# Design review: a minibinder against 6-carboxy-5,6,7,8-tetrahydropterin synthase

A glutamate stood out at this site on bacterial 6-carboxy-5,6,7,8-tetrahydropterin synthase, a charged side chain in a stretch of strand surface shared with two alanines and a glycine. Histidines lay alongside, and the surrounding loops offered arginines, a leucine and a tyrosine.

Target sequence: MYEIYVAARFEAAHRLVGDFGPATRLHGHTYRLEVLVRGERLDGSGVLFDIGELRGAVDELAAGLHYRNLDDVPGLEGRNTTAEVVADHAWEKLAPGLRGRGLDSLLVRVWESPDVYAAREDAL

Starting binder, 66 residues: MKISAFALFDEEENDYVVLVSLEDEETGDYEGLLYIMSKEDFEATNGDAEKIYEIAKNYEVPEFEY

Predicted starting complex, target first:
């Protein structure tokens, strides 16, 4: 099993609905978005997947979230924008372009701080 | 040092959520900072990132877990 990894950061604001104490007020984070893809096979040049292509897709995804209120982002509207939900959103945005490309799985981690993350991992 | 800033008005609290990014152009080191800034103070900056950061230094940086 081989993997490649790309990370990006974005800054965004949100608020949570429910029994979340201070997080029910509008506030922000510097998010770290980590993306890993895995597969069993390398091509004739020893490549699992083009890292430049993956980086471009991840950077574009992060740019669409940067300096936004996440509660207003298409695909996140009406959802409680927890780190898990943001990871789910990122996973769903990336997966279509990665399917059928010789990859087995996609893992997305979303960090709200240097030591706290939520993630979604599923087969492609 | 490159300073960038983004602000959102919070109608319920009548203040601004302000995100400041600091980047050391030589090393690439990065720091993201959050402030809750009074409406009066933010508006006095006219959206200038350096003025925002200079005023924000007088604020406590809140900590959020979510």
């Amino acid at each position: 099993m081989y993997e490649i990894y790309v990370a990006a950061r974005f800054e965004a604001a949100h608020r949570l609905v429910g029994d979340f104490g201070p997080a029910t007020r509008l506030h922000g984070h510097t998010y770290r978005l980590e993306v890993l893809v895995r597969g069993e096979r390398l091509d004739g040049s020893g490549v699992l997947f083009d890292i430049g292509e993956l980086r471009g897709a991840v950077d574009e995804l992060a740019a669409g979230l940067h300096y936004r209120n996440l509660d207003d982002v298409p695909g996140l509207e009406g959802r409680n924008t927890t780190a898990e939900v943001v990871a789910d959103h990122a996973w769903e945005k990336l997966a279509p372009g990665l399917r059928g490309r010789g990859l087995d799985s996609l893992l997305v981690r979303v960090w709200e701080s240097p030591d706290v993350y939520a993630a979604r991992e599923d087969a492609l | 040092m490159k300073i960038s800033a983004f602000a959102l008005f919070d109608e319920e609290e009548n203040d601004y959520v302000v995100l400041v990014s600091l980047e050391d152009e030589e090393t690439g080191d990065y720091e993201g900072l959050l402030y809750i800034m009074s409406k009066e103070d933010f508006e006095a900056t006219n959206g200038d990132a350096e003025k925002i950061y200079e005023i924000a230094k007088n604020y406590e940086v809140p900590e959020f877990e979510y």

Every structure and outcome here came from computational prediction, and no affinity was measured. Each round was compared with the parent sequence, meaning the best design up to that point. All changes were in the binder, and target residues are always identified as such.

## Round 1: G32Q

G32, on the binder's third strand, lay in glancing contact with target E11 and T30. According to the structural model, G32Q greatly decreased binding. The variant could not be placed reliably, perhaps because a glutamine needed more room than the target's strands allowed.

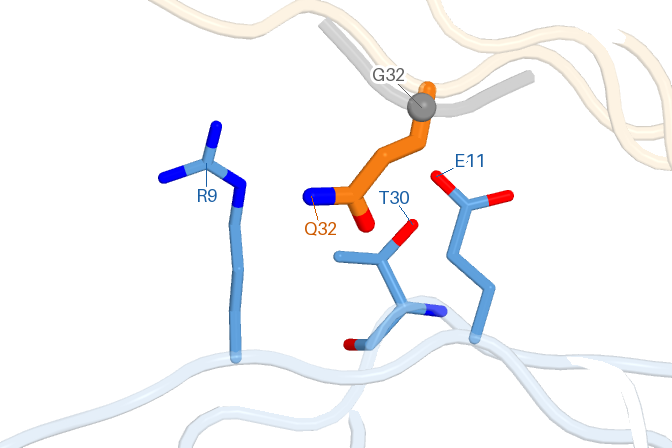
G32Q overlaid on the parent pose near target R9, E11 and T30, with the old side chain gray, the new one orange and target residues blue. These views use one predicted model apiece and draw its polar contacts as dashes; the text goes by what most predictions agree on, which may be fewer bonds.

## Round 2: F6I and E13D

F6, on the first strand, rested against target Y67, while loop residue E13 formed a salt bridge with target R25. After F6I and E13D, the predicted affinity was much lower. No dependable binding pose emerged. Losing the aromatic ring, shortening the acid's reach, or both could have been responsible.

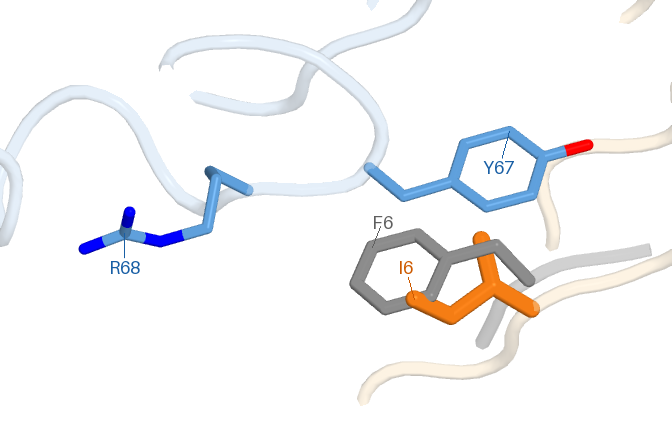
F6I beside target Y67 and R68.

## Round 3: F64N

F64, in the C-terminal loop, lay against target P22 and H27. F64N made predicted binding weaker. The binder's placement became uncertain, and a small polar amide was probably a poor substitute for a phenyl group against those two rings.

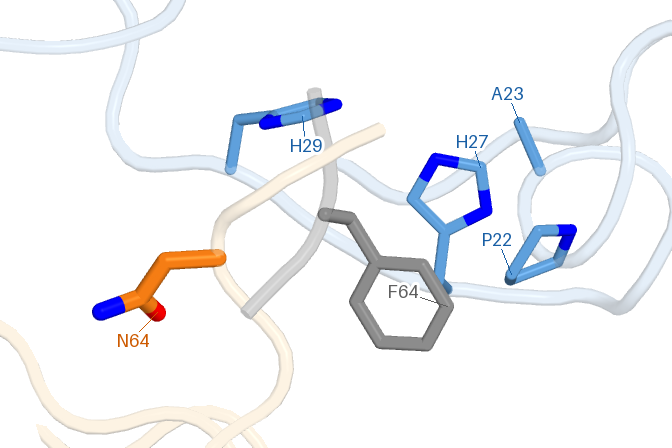
F64N overlaid on the parent pose near target P22, A23, H27 and H29.

## Round 4: V20I

V20, on the second strand, only grazed target E11. The modelled interface after V20I was plausibly as stable as before. Isoleucine brushed target E11 and Y67, apparently too lightly for its extra carbon to matter, and the change was not kept.

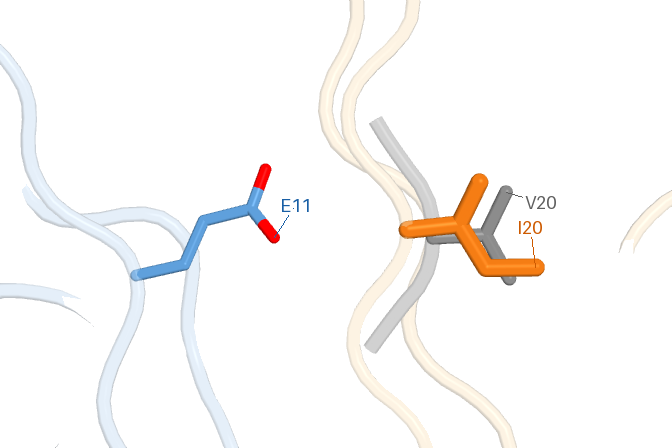
V20I near target E11.

## Round 5: F6E

This change put an acid in place of the ring that met target Y67. According to the structural model, F6E sharply decreased binding. There was no trustworthy pose to inspect, but as a single change it suggested that position 6 needed a nonpolar surface against the tyrosine.

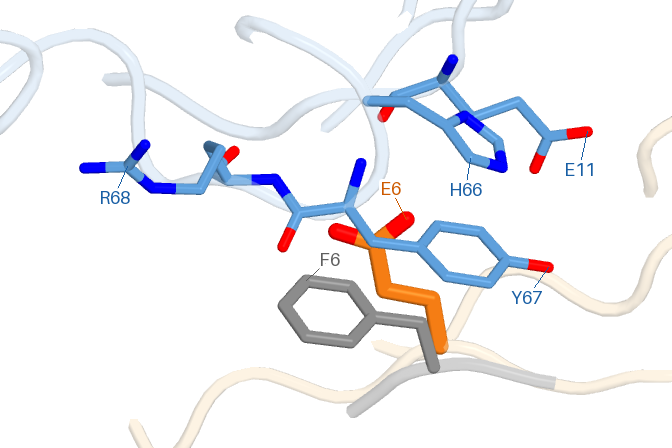
F6E overlaid on the parent pose near target E11, H66, Y67 and R68.

## Round 6: F6I and Y30Q

F6 contacted target Y67, and Y30, on the third strand, lay along target R9 and hydrogen-bonded to target E11. After F6I and Y30Q, the expected affinity was far lower. The complex could not be modelled with confidence. Neither change was isolated, although all three variants lacking F6 had now fared badly.

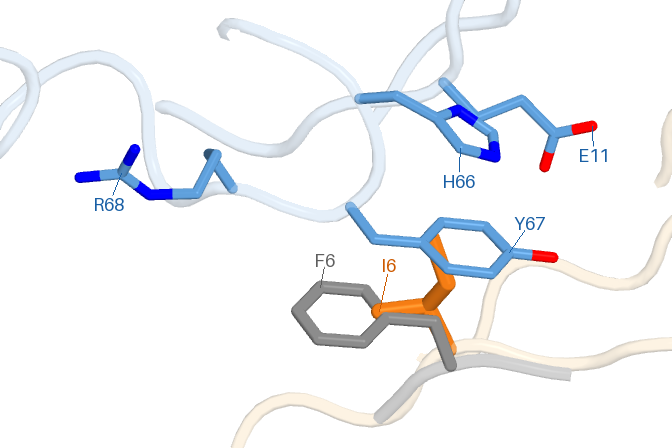
F6I overlaid on the parent pose near target E11, H66, Y67 and R68.

## Round 7: Y66I

The terminal Y66 nestled against target L16, F20 and A23, and its backbone hydrogen-bonded to target H14, H27 and H29. Y66I made computed binding weaker. The pose was left in doubt; a short, branched side chain may have lacked the reach to hold the terminus in place.

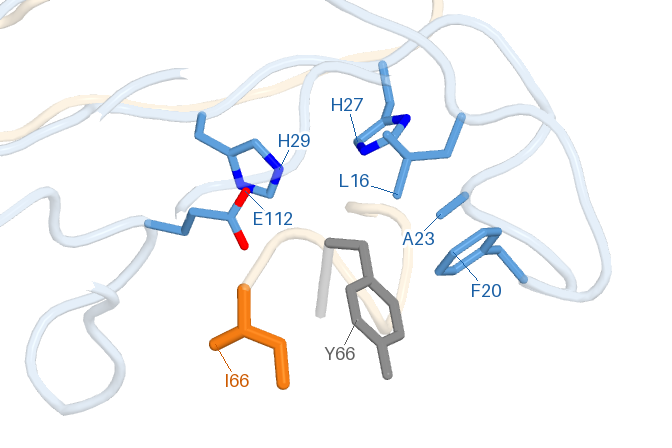
Y66I overlaid on the parent pose near target L16, F20, A23, H27 and H29.

## Round 8: Y30N

Y30, the partner of target R9 and E11, was changed alone. The modelled interface after Y30N was plausibly less stable. No reliable arrangement was found. Asparagine can form hydrogen bonds, but was probably too short to cover the arginine and reach the glutamate. The starting design remained the parent sequence.

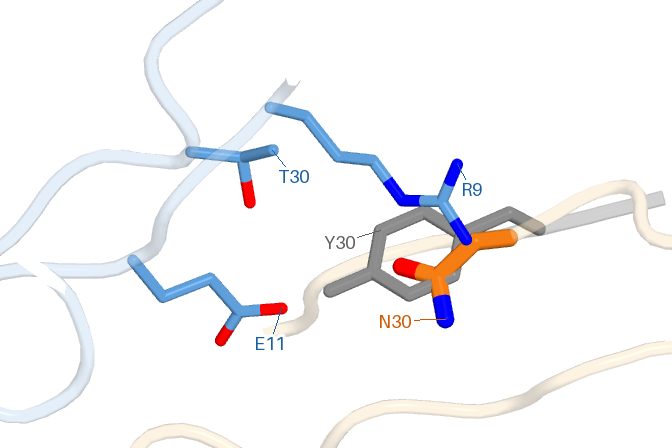
Y30N overlaid on the parent pose near target R9, E11 and T30.

## Round 9: I36W

I36, on the third strand, scarcely reached target L26. According to the structural model, I36W greatly increased binding, and it entered the parent sequence.

The tryptophan lay against target R25 and hydrogen-bonded to the backbone of target L26. An indole offers both a broad face for an arginine and an NH for a carbonyl, which likely explained the gain. Elsewhere, binder F6 added contacts with target E11, A12 and A13, while binder L19 lost target A12 and binder L34 lost target G28.

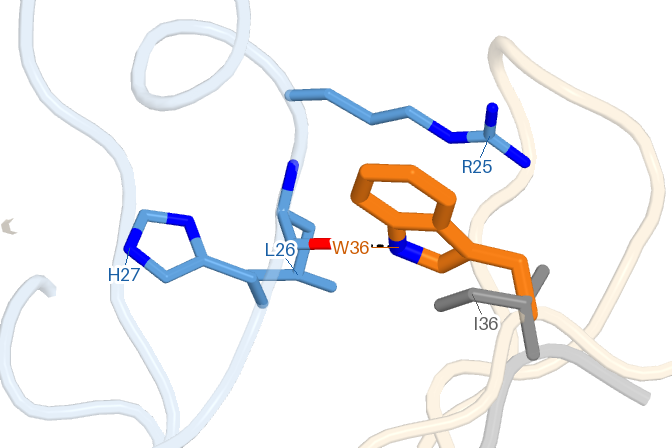
I36W beside target R25, L26 and H27.

## Round 10: W36Q

Glutamine replaced the new W36, which engaged target R25 and the backbone of target L26. After W36Q, the predicted affinity was much lower. Q36 still touched target R25, but the hydrogen bond disappeared, as did the contact between binder F6 and target E11. A flexible donor seemed unable to stand in for one held on a rigid ring.

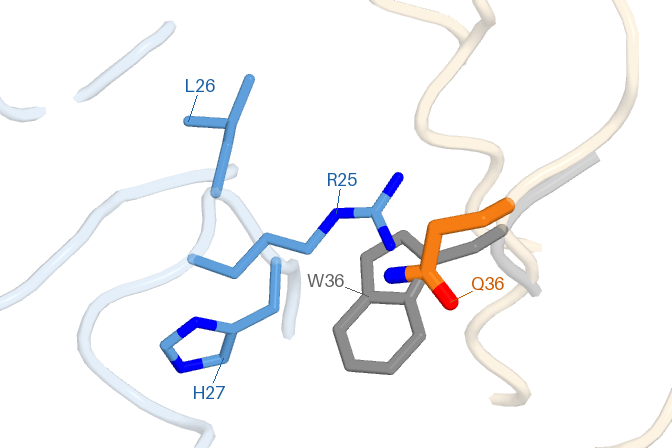
W36Q beside target R25, L26 and H27.

## Round 11: Y30N and W36F

In the parent sequence, Y30 now leaned on target R9 and T30, and W36 on target R25, with its bond to target L26. Together, Y30N and W36F made modelled binding far weaker. N30 retained only target R9, while F36 met target R25 and H27 but had no donor for the backbone bond. Since Y30N had already been costly alone, the share due to W36F was unclear.

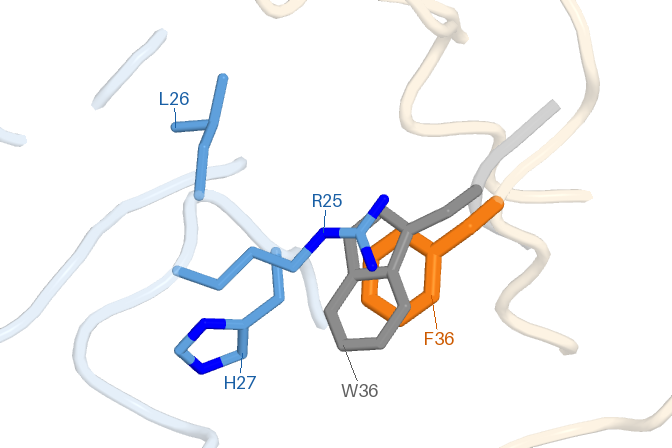
W36F beside target R25, L26 and H27.

## Round 12: D15Q

D15, on the second strand, formed a salt bridge with target R25. The computed interface after D15Q was plausibly less stable. Q15 made no lasting contact, and although binder W36 picked up target H27, that apparently did not repay the lost charge pairing.

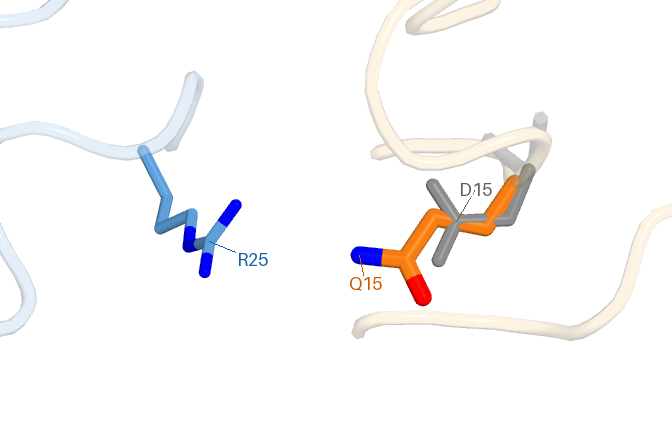
D15Q near target R25.

## Round 13: E65L and Y66R

E65 skimmed target A23 and V116, while Y66 sat against target L16, F20 and A23. According to the structural model, E65L with Y66R increased binding, and both were carried forward.

L65 covered target P22 and H27 and made a backbone hydrogen bond to target H29, as binder F64 left the first two for target V116. R66 preserved the backbone bonds to target H14, H27 and H29 and exchanged the tyrosine's packing for a salt bridge with target E84. The benefit could have come from the nonpolar leucine, the new charge pair, or both.

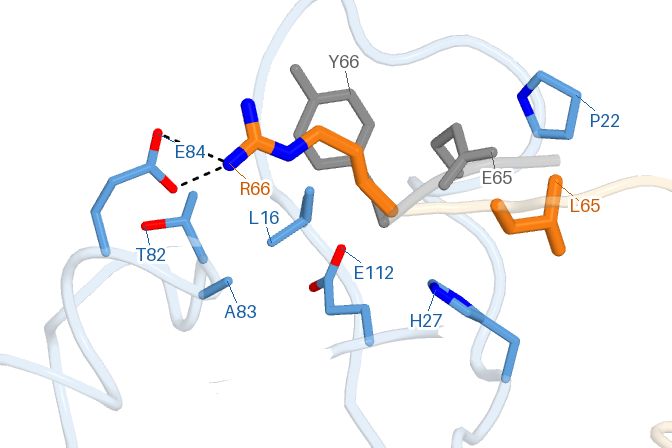
E65L and Y66R among target L16, P22, H27, E84 and their neighbours.

## Round 14: E12G

Loop residue E12 had only a marginal contact with target R15. After E12G, the predicted affinity was about the same. Glycine made no steady contact, and binder L65 lost its backbone bond to target H29, suggesting that neither interaction carried much weight. The parent sequence kept E12.

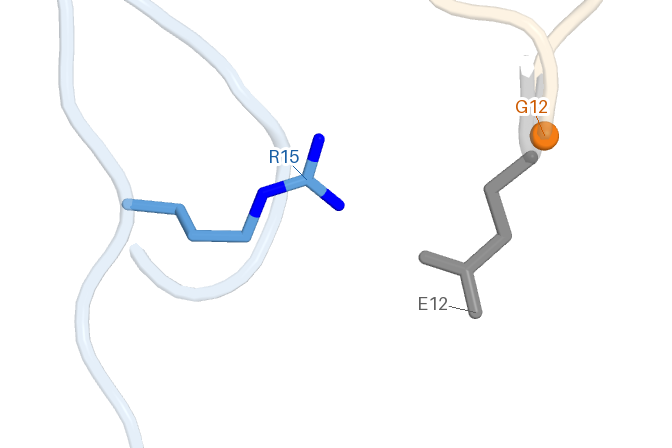
E12G near target R15.

## Round 15: L34W

L34, on the third strand, rested on target H27. L34W made predicted binding much stronger and joined the parent sequence.

The pose shifted, with W34 spreading across target E11, A12, A13, G28 and H29 and hydrogen-bonding to target E11 and the backbone of target H29. The small alanines and glycine probably left room for a flat ring to lie close to the backbone. Binder F6 gave up target E11, A12 and A13, while binder Y30 regained its bond to target E11 and binder L19 reached target Y67.

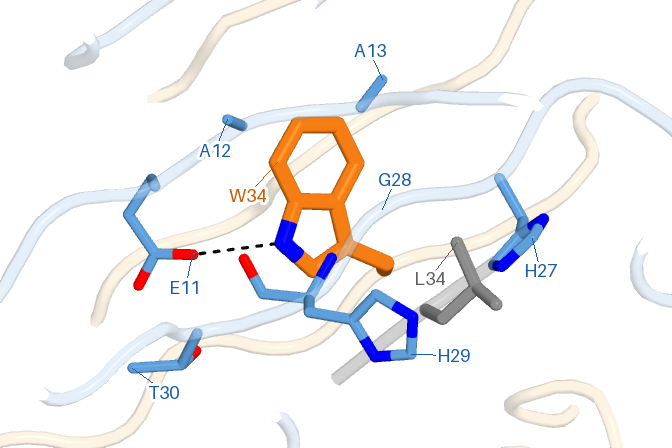
L34W with target E11, A12, A13, G28 and H29.

## Round 16: D15Q and W34N

D15 paired with target R25, and W34 covered the strand surface around target E11 and G28. The modelled interface after D15Q and W34N was plausibly far less stable.

The pose moved again. Q15 hardly met target R25, N34 touched target H27 and bonded to the backbone of target G28, and binder Y30 lost its packing against target E11. Binder R66 recovered backbone bonds to target H14, H27 and H29, which the parent sequence no longer made. Losing the indole likely hurt, but D15Q had also been unfavorable alone.

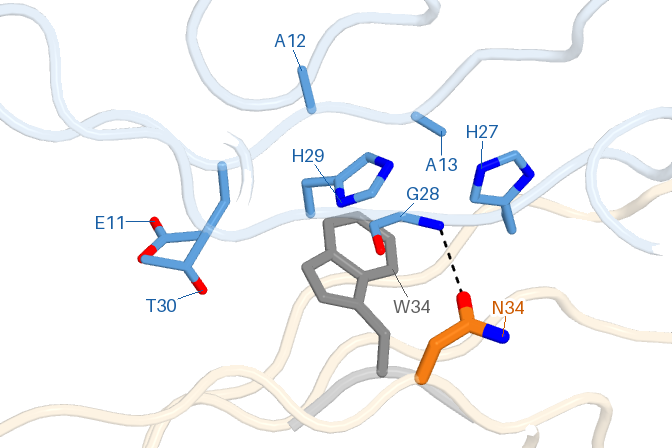
W34N with target E11, A12, A13, H27, G28 and H29.

## Round 17: S4R

S4, on the first strand, just brushed target Y67. According to the structural model, S4R strongly decreased binding. Arginine touched that tyrosine just as lightly, and binder Y30 gained a backbone hydrogen bond to target R9. These contacts did not explain the loss.

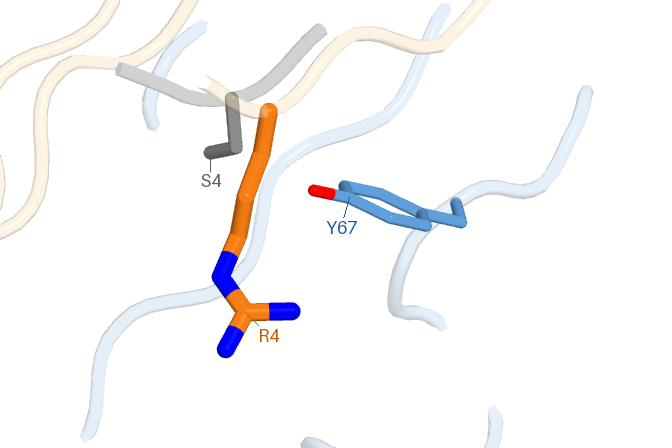
S4R near target Y67.

## The final design: L34W, I36W, E65L and Y66R

The best design came from round 15. Its interface was modelled confidently, and its predicted binding was far better than that of the starting design.

Final sequence: MKISAFALFDEEENDYVVLVSLEDEETGDYEGLWYWMSKEDFEATNGDAEKIYEIAKNYEVPEFLR

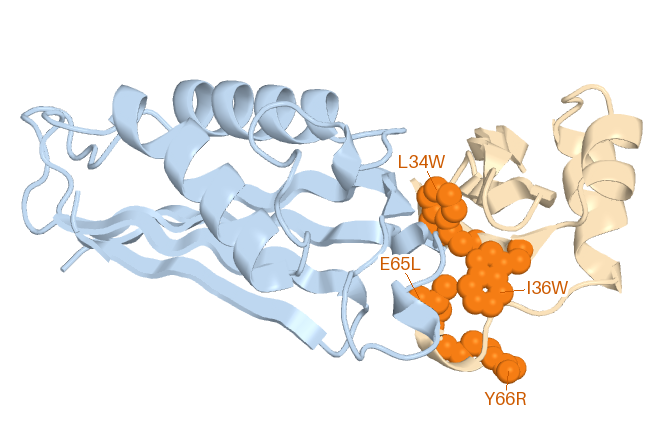
The whole final complex, with the target pale blue, the binder pale orange and side chains that differ from the start as orange spheres.

## What this target wanted from a binder

The predictions favored two tryptophans on the binder's third strand, each combining broad packing with hydrogen bonding: W34 over the small residues beside target E11, and W36 at target R25 and L26. They also favored an aromatic F6 against target Y67, a tyrosine at position 30 spanning target R9 and E11, and an acidic D15 paired with target R25. Binder E13 bridged to the same arginine but was never changed alone. Binder L8, D10, V17 and L19 supplied further contacts and went untested.

In the tail, the predictions favored nonpolar F64 and L65 near target H27, with F64 back against target P22 in the final model. R66 arrived together with L65 and was not among the final contacts, so its own value remained uncertain.

The predictions disfavored swapping the interface aromatics for smaller polar residues, neutralizing D15, placing isoleucine at position 66, and introducing the long side chains of G32Q and S4R. Added bulk helped most where a ring could both cover target surface and reach a backbone hydrogen-bond partner.